Changes to a minibinder against a Streptomyces pentapeptide repeat-containing protein

Target sequence: MGDGHGDRPARASRRHRADLYLRHRAASTGHPGRHRTGPDQAGANINGAHLKGAHLNDADLNDANVTDANLDTATLFSANLTDTHLNGADLTEANLLNANLKGADLTSAGLSYANFNGADLGHANLSDADLNNADLAEAKLITVGQVVSARPDSSTKLPKRLASDPQVQARIAAVAKLPWIP

Starting binder: SEEVFAAYTLANKLWVFLAKKNDDEHKKALNDIARKHVKDDEEFVKLFKEFLEKNPEVTKAFKEYLAQ

All structures and binding outcomes here came from computational prediction, and none was measured in an experiment.

1. Phe5Glu left the modelled interaction about as strong as before. In the binder's first helix, Phe5 had rested against target His55, and glutamate did the same, suggesting that this contact did not need an aromatic ring. The starting design remained the parent sequence.

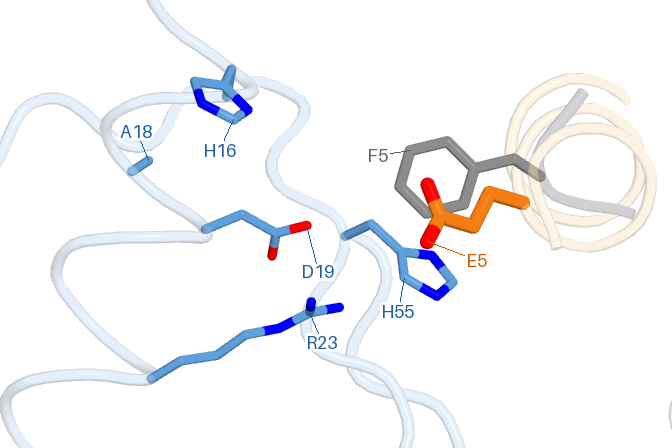
Phe5Glu near target His55, Asp19 and Arg23, with the old side chain gray, the new one orange and target residues blue. Dashes in these pictures mark polar contacts in a single prediction; the text counts only contacts that most of the models share.

2. Lys20Tyr made no appreciable difference to predicted stability. Lys20, also in helix 1, had formed a salt bridge with target Glu93 and lain against target Tyr113. The tyrosine only grazed Tyr113, so the salt bridge appeared dispensable in this mutant. The change was not kept.

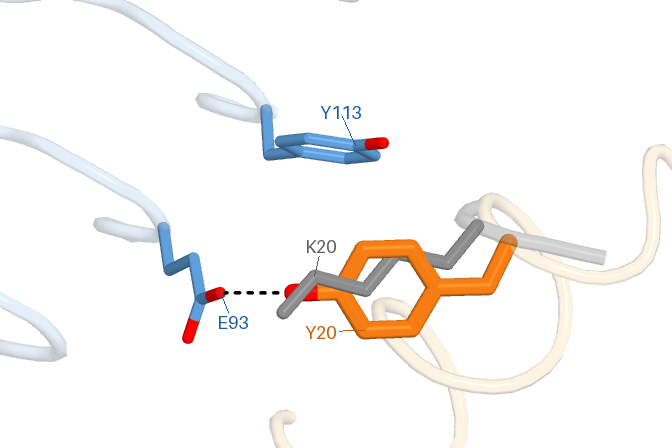
Lys20Tyr with target Glu93 and Tyr113.

3. Lys20Leu was predicted to destabilize the complex. Lysine's contacts with target Glu93 and Tyr113 gave way to a pose too uncertain to interpret. Since tyrosine had been tolerated, loss of charge alone was an unlikely explanation. Lys20 stayed.

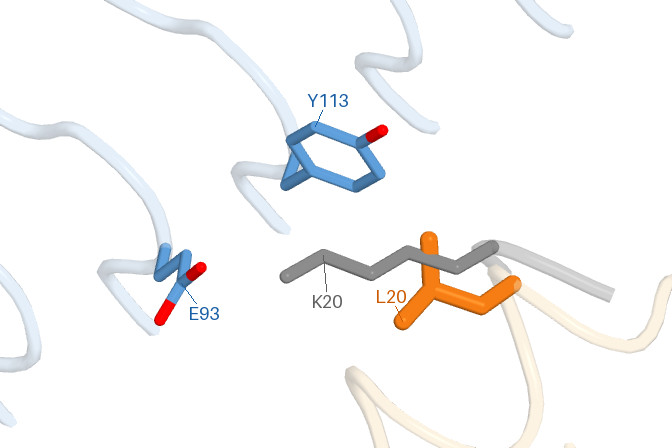
Lys20Leu with target Glu93 and Tyr113.

4. With Asp24Tyr, the modelled interaction got weaker. Asp24, in helix 2, had paired with target Lys157, a salt bridge that neutral tyrosine could not make. The mutant could not be placed reliably, leaving it unclear whether lost charge or added bulk was responsible, and it was dropped.

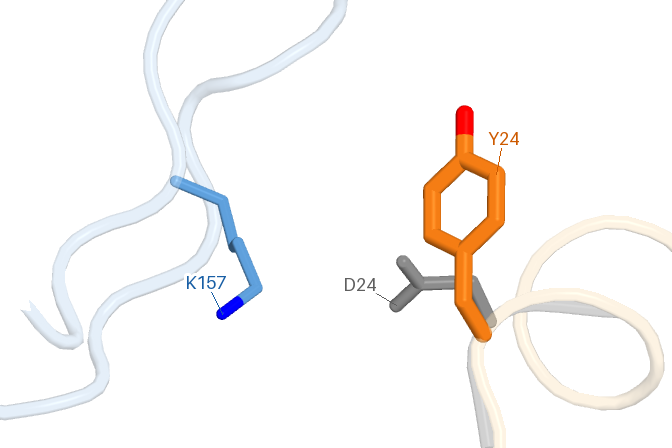
Asp24Tyr with target Lys157.

5. Phe5Asp was predicted to stabilize the complex greatly. Aspartate sat against target His55 as phenylalanine had, while binder His37 gained a hydrogen bond to target Asp58. Glutamate had carried the same charge to no benefit, so the shorter side chain may have let the binder settle differently, although the local contacts did not explain so large a gain. This mutant became the parent sequence.

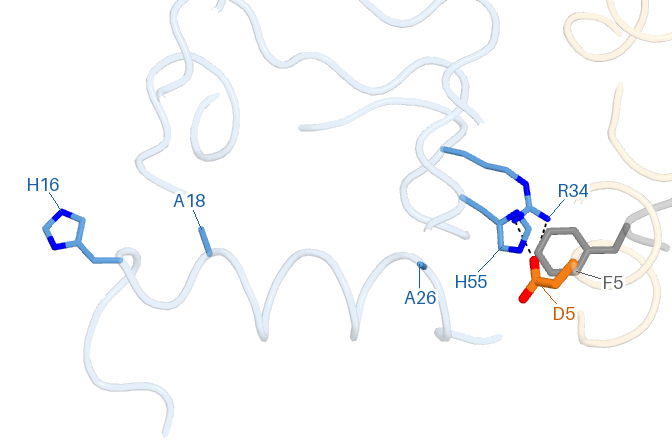
Phe5Asp near target His16, Arg34 and His55.

6. His37Asn weakened the modelled interaction. From helix 2, His37 had hydrogen-bonded to target Asp58 and leaned on target Phe77. The smaller asparagine made no lasting contact with the target, and a new contact between binder Val38 and Phe77 apparently did not compensate. His37 was retained.

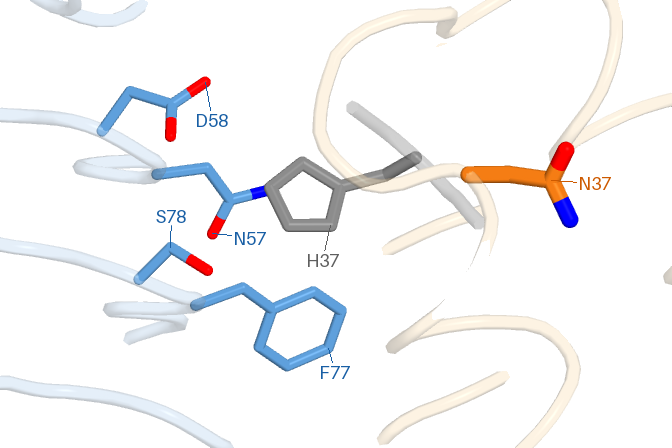
His37Asn with target Asn57, Asp58, Phe77 and Ser78.

7. Predicted stability was essentially unchanged by Asp41Asn. Asp41, in helix 3, had formed a salt bridge with target Arg34, whereas its neutral counterpart had no persistent partner on the target. That charge pair seemed to contribute little, and the parent sequence stood.

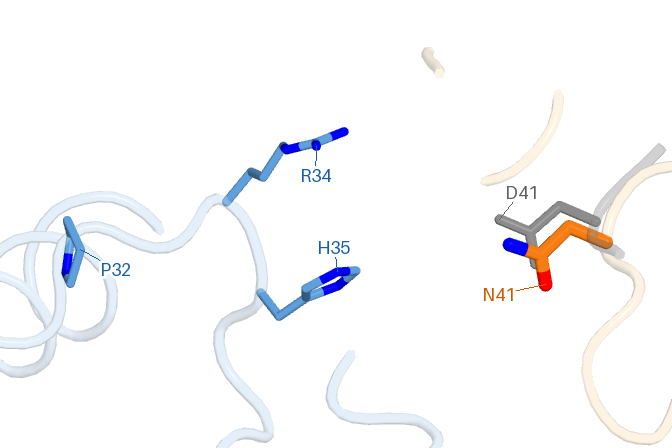
Asp41Asn with target Pro32, Arg34 and His35.

8. Ala19His made the modelled interaction stronger. Ala19, in helix 1, had only brushed target Tyr113. Histidine reached further, hydrogen-bonding to the backbone of target Asn133 and fitting against Asp135 and Lys157, plausibly because a compact polar ring suited a site flanked by opposite charges. The backbone of binder Asp5 also gained a hydrogen bond to target His55. Meanwhile, binder Asp24 lost its salt bridge and binder His37 lost its contacts with Asp58 and Phe77, so these were evidently not essential. His19 joined Asp5 in the parent sequence.

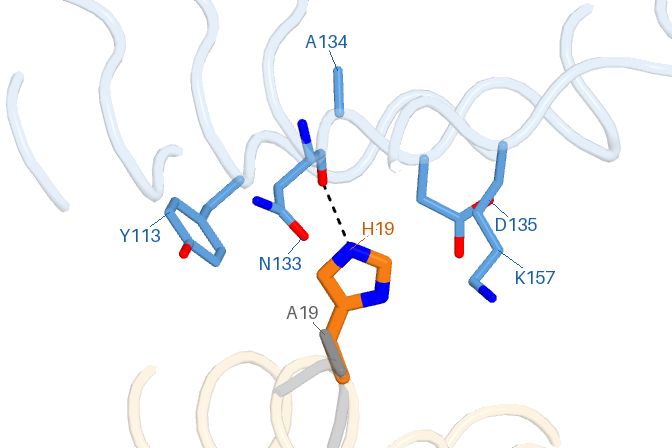
Ala19His with target Tyr113, Asn133, Asp135 and Lys157.

9. Lys27His was predicted to destabilize the complex severely. Lys27, in helix 2, had formed a salt bridge with target Asp135, but the shorter, mostly neutral histidine merely skimmed Asn115, Asn117 and Asp135. Binder Trp15 also left Asn115 and Asp135 for target Phe77. Binder His19 picked up target Tyr113 and binder Asp24 regained its salt bridge, apparently without making up the loss. Lysine seemed to help hold this region in place and was kept.

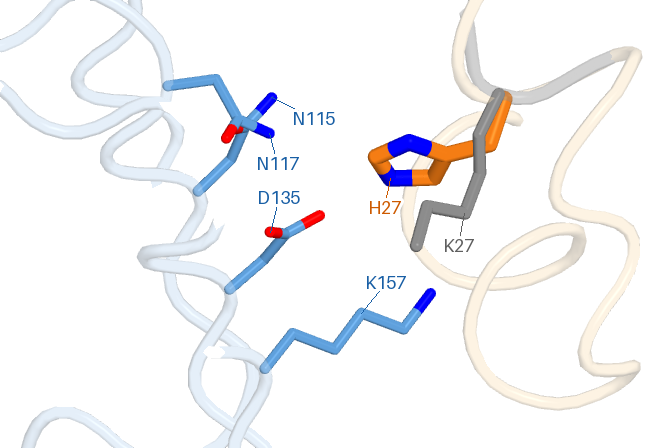
Lys27His with target Asn115, Asn117, Asp135 and Lys157.

10. After Arg35Glu, the modelled interaction was neither clearly stronger nor weaker. Arg35, in helix 2, had lain on target Leu97, hydrogen-bonded to Asn98 and paired with Glu138. Glutamate made only glancing contact with Leu97 and Asn98. Tolerance of a charge reversal suggested that arginine's contacts added little, and the change was not adopted.

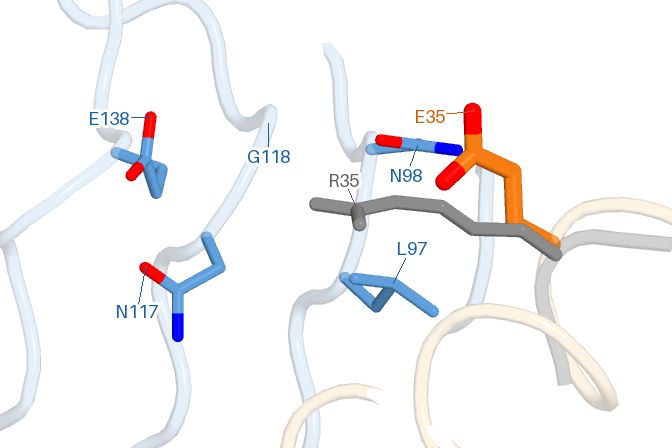
Arg35Glu with target Leu97, Asn98 and Glu138.

11. The modelled interaction became much weaker with Ala34Arg. Binder Ala34, in helix 2, had sat against target Phe77. Arginine kept that contact, reached target Leu97 and formed a salt bridge with target Asp58. These additions did not explain the outcome, though fitting a long, charged side chain beside hydrophobic residues may have been costly. Alanine stayed.

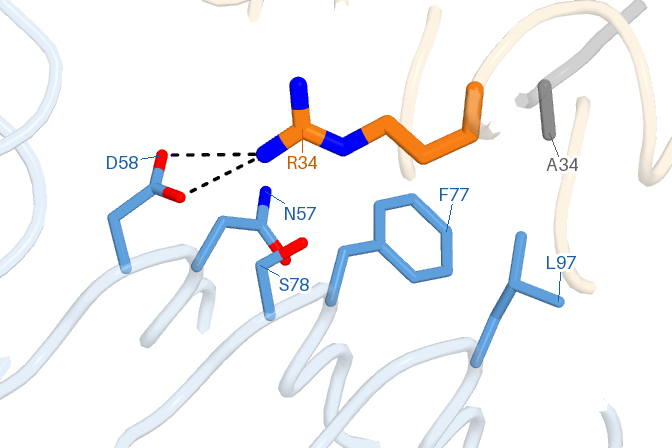
Ala34Arg with target Asp58, Phe77 and Leu97.

12. His19Arg brought a large predicted destabilization. Arginine kept the hydrogen bond to the target Asn133 backbone, added one to the Ser155 backbone and lay against Tyr113, Asn133 and Lys157. However, it gave up histidine's contact with Asp135 and put a positive charge near Lys157, which lost its hydrogen bond to binder Asn22. Repulsion probably outweighed the new contacts, and the mutant was discarded.

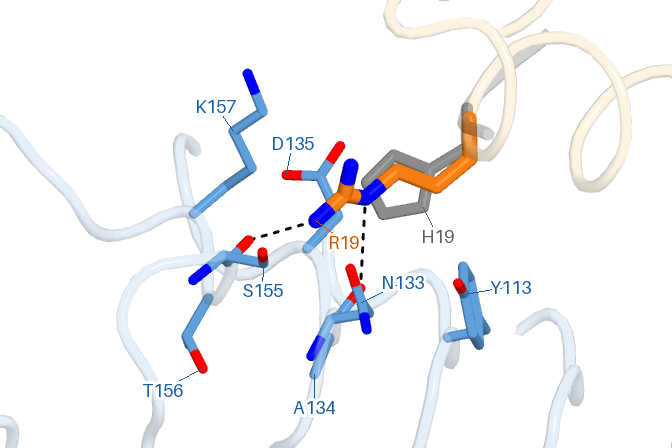
His19Arg with target Tyr113, Asn133, Asp135, Ser155 and Lys157.

13. His19Phe also weakened the modelled interaction sharply. Phenylalanine fitted against target Tyr113, Asn133, Asp135 and Lys157 but could not make histidine's hydrogen bond to the Asn133 backbone, and binder Lys20 lost its salt bridge to target Glu93. Together with the alanine and arginine variants, this suggested that the site preferred a hydrogen-bonding group without a fixed positive charge. His19 remained.

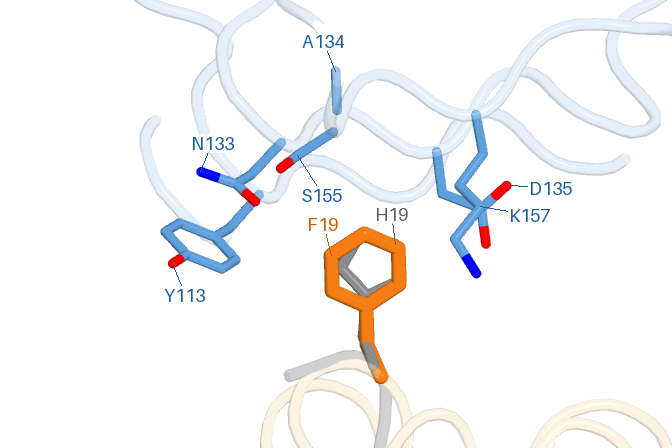
His19Phe with target Tyr113, Asn133, Asp135 and Lys157.

14. Tyr8Asp was predicted to stabilize the complex. In helix 1, Tyr8 had rested on target Phe77. Aspartate instead hydrogen-bonded to target His55, Asn57 and Thr75, fitting closely against His55 and Thr75. A short hydrogen-bond acceptor appeared to suit this polar patch, even though the backbone of binder Asp5 lost its bond to His55. The change was carried into the parent sequence.

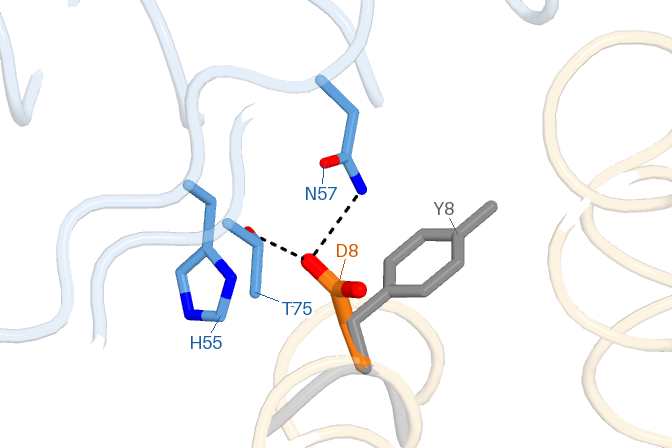
Tyr8Asp with target His55, Asn57 and Thr75, the old binder superimposed on the new pose.

15. Val16Arg left the modelled interaction far weaker. Val16, in helix 1, had nestled against target Glu93, and arginine kept that contact while adding a salt bridge. The contacts did not account for the loss, though a bulky cation may have been hard to accommodate near binder Asn12 and Lys20, which also engaged Glu93. Valine was retained.

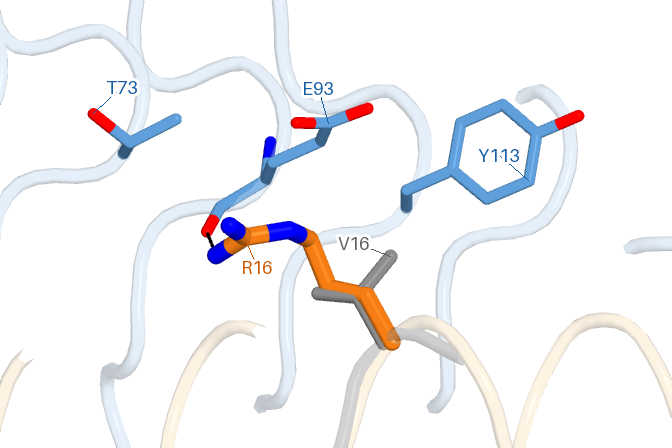
Val16Arg with target Thr73, Glu93 and Tyr113.

The best design was Phe5Asp/Tyr8Asp/Ala19His, which had a confidently modelled interface and was predicted to form a much more stable complex than the starting binder.

Final binder: SEEVDAADTLANKLWVFLHKKNDDEHKKALNDIARKHVKDDEEFVKLFKEFLEKNPEVTKAFKEYLAQ

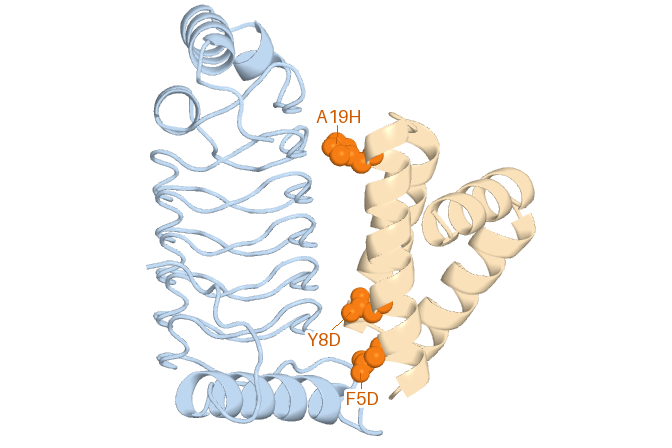
The final complex, with the target pale blue, the binder pale orange and side chains differing from the start as orange spheres.

Overall, the predictions favored compact polar side chains on helix 1, facing the target's loops. Aspartate was preferred at binder position 5, against target His55, and at position 8, bonding to His55, Asn57 and Thr75. Position 19 favored histidine, bonded to the target Asn133 backbone, and position 27 favored lysine, paired with target Asp135.

Several untested binder residues also carried the final interface. Thr9 hydrogen-bonded to target His55, Asn12 to the Thr73 and Glu93 backbones, Asn22 to Lys157 and Asn31 to Asn115. Binder Trp15 lay against target Asn115 and Asp135, and binder Val38 against target Phe77.

The predictions favored keeping binder Val16 and Ala34 small, since arginine at either was strongly destabilizing in the model despite a new salt bridge. They also argued against arginine or phenylalanine at 19, leucine at 20, tyrosine at 24, histidine at 27 and asparagine at 37. Binder positions 35 and 41 tolerated losing their salt bridges, as did position 20 with tyrosine, so a charge pair alone was a poor guide to predicted stability.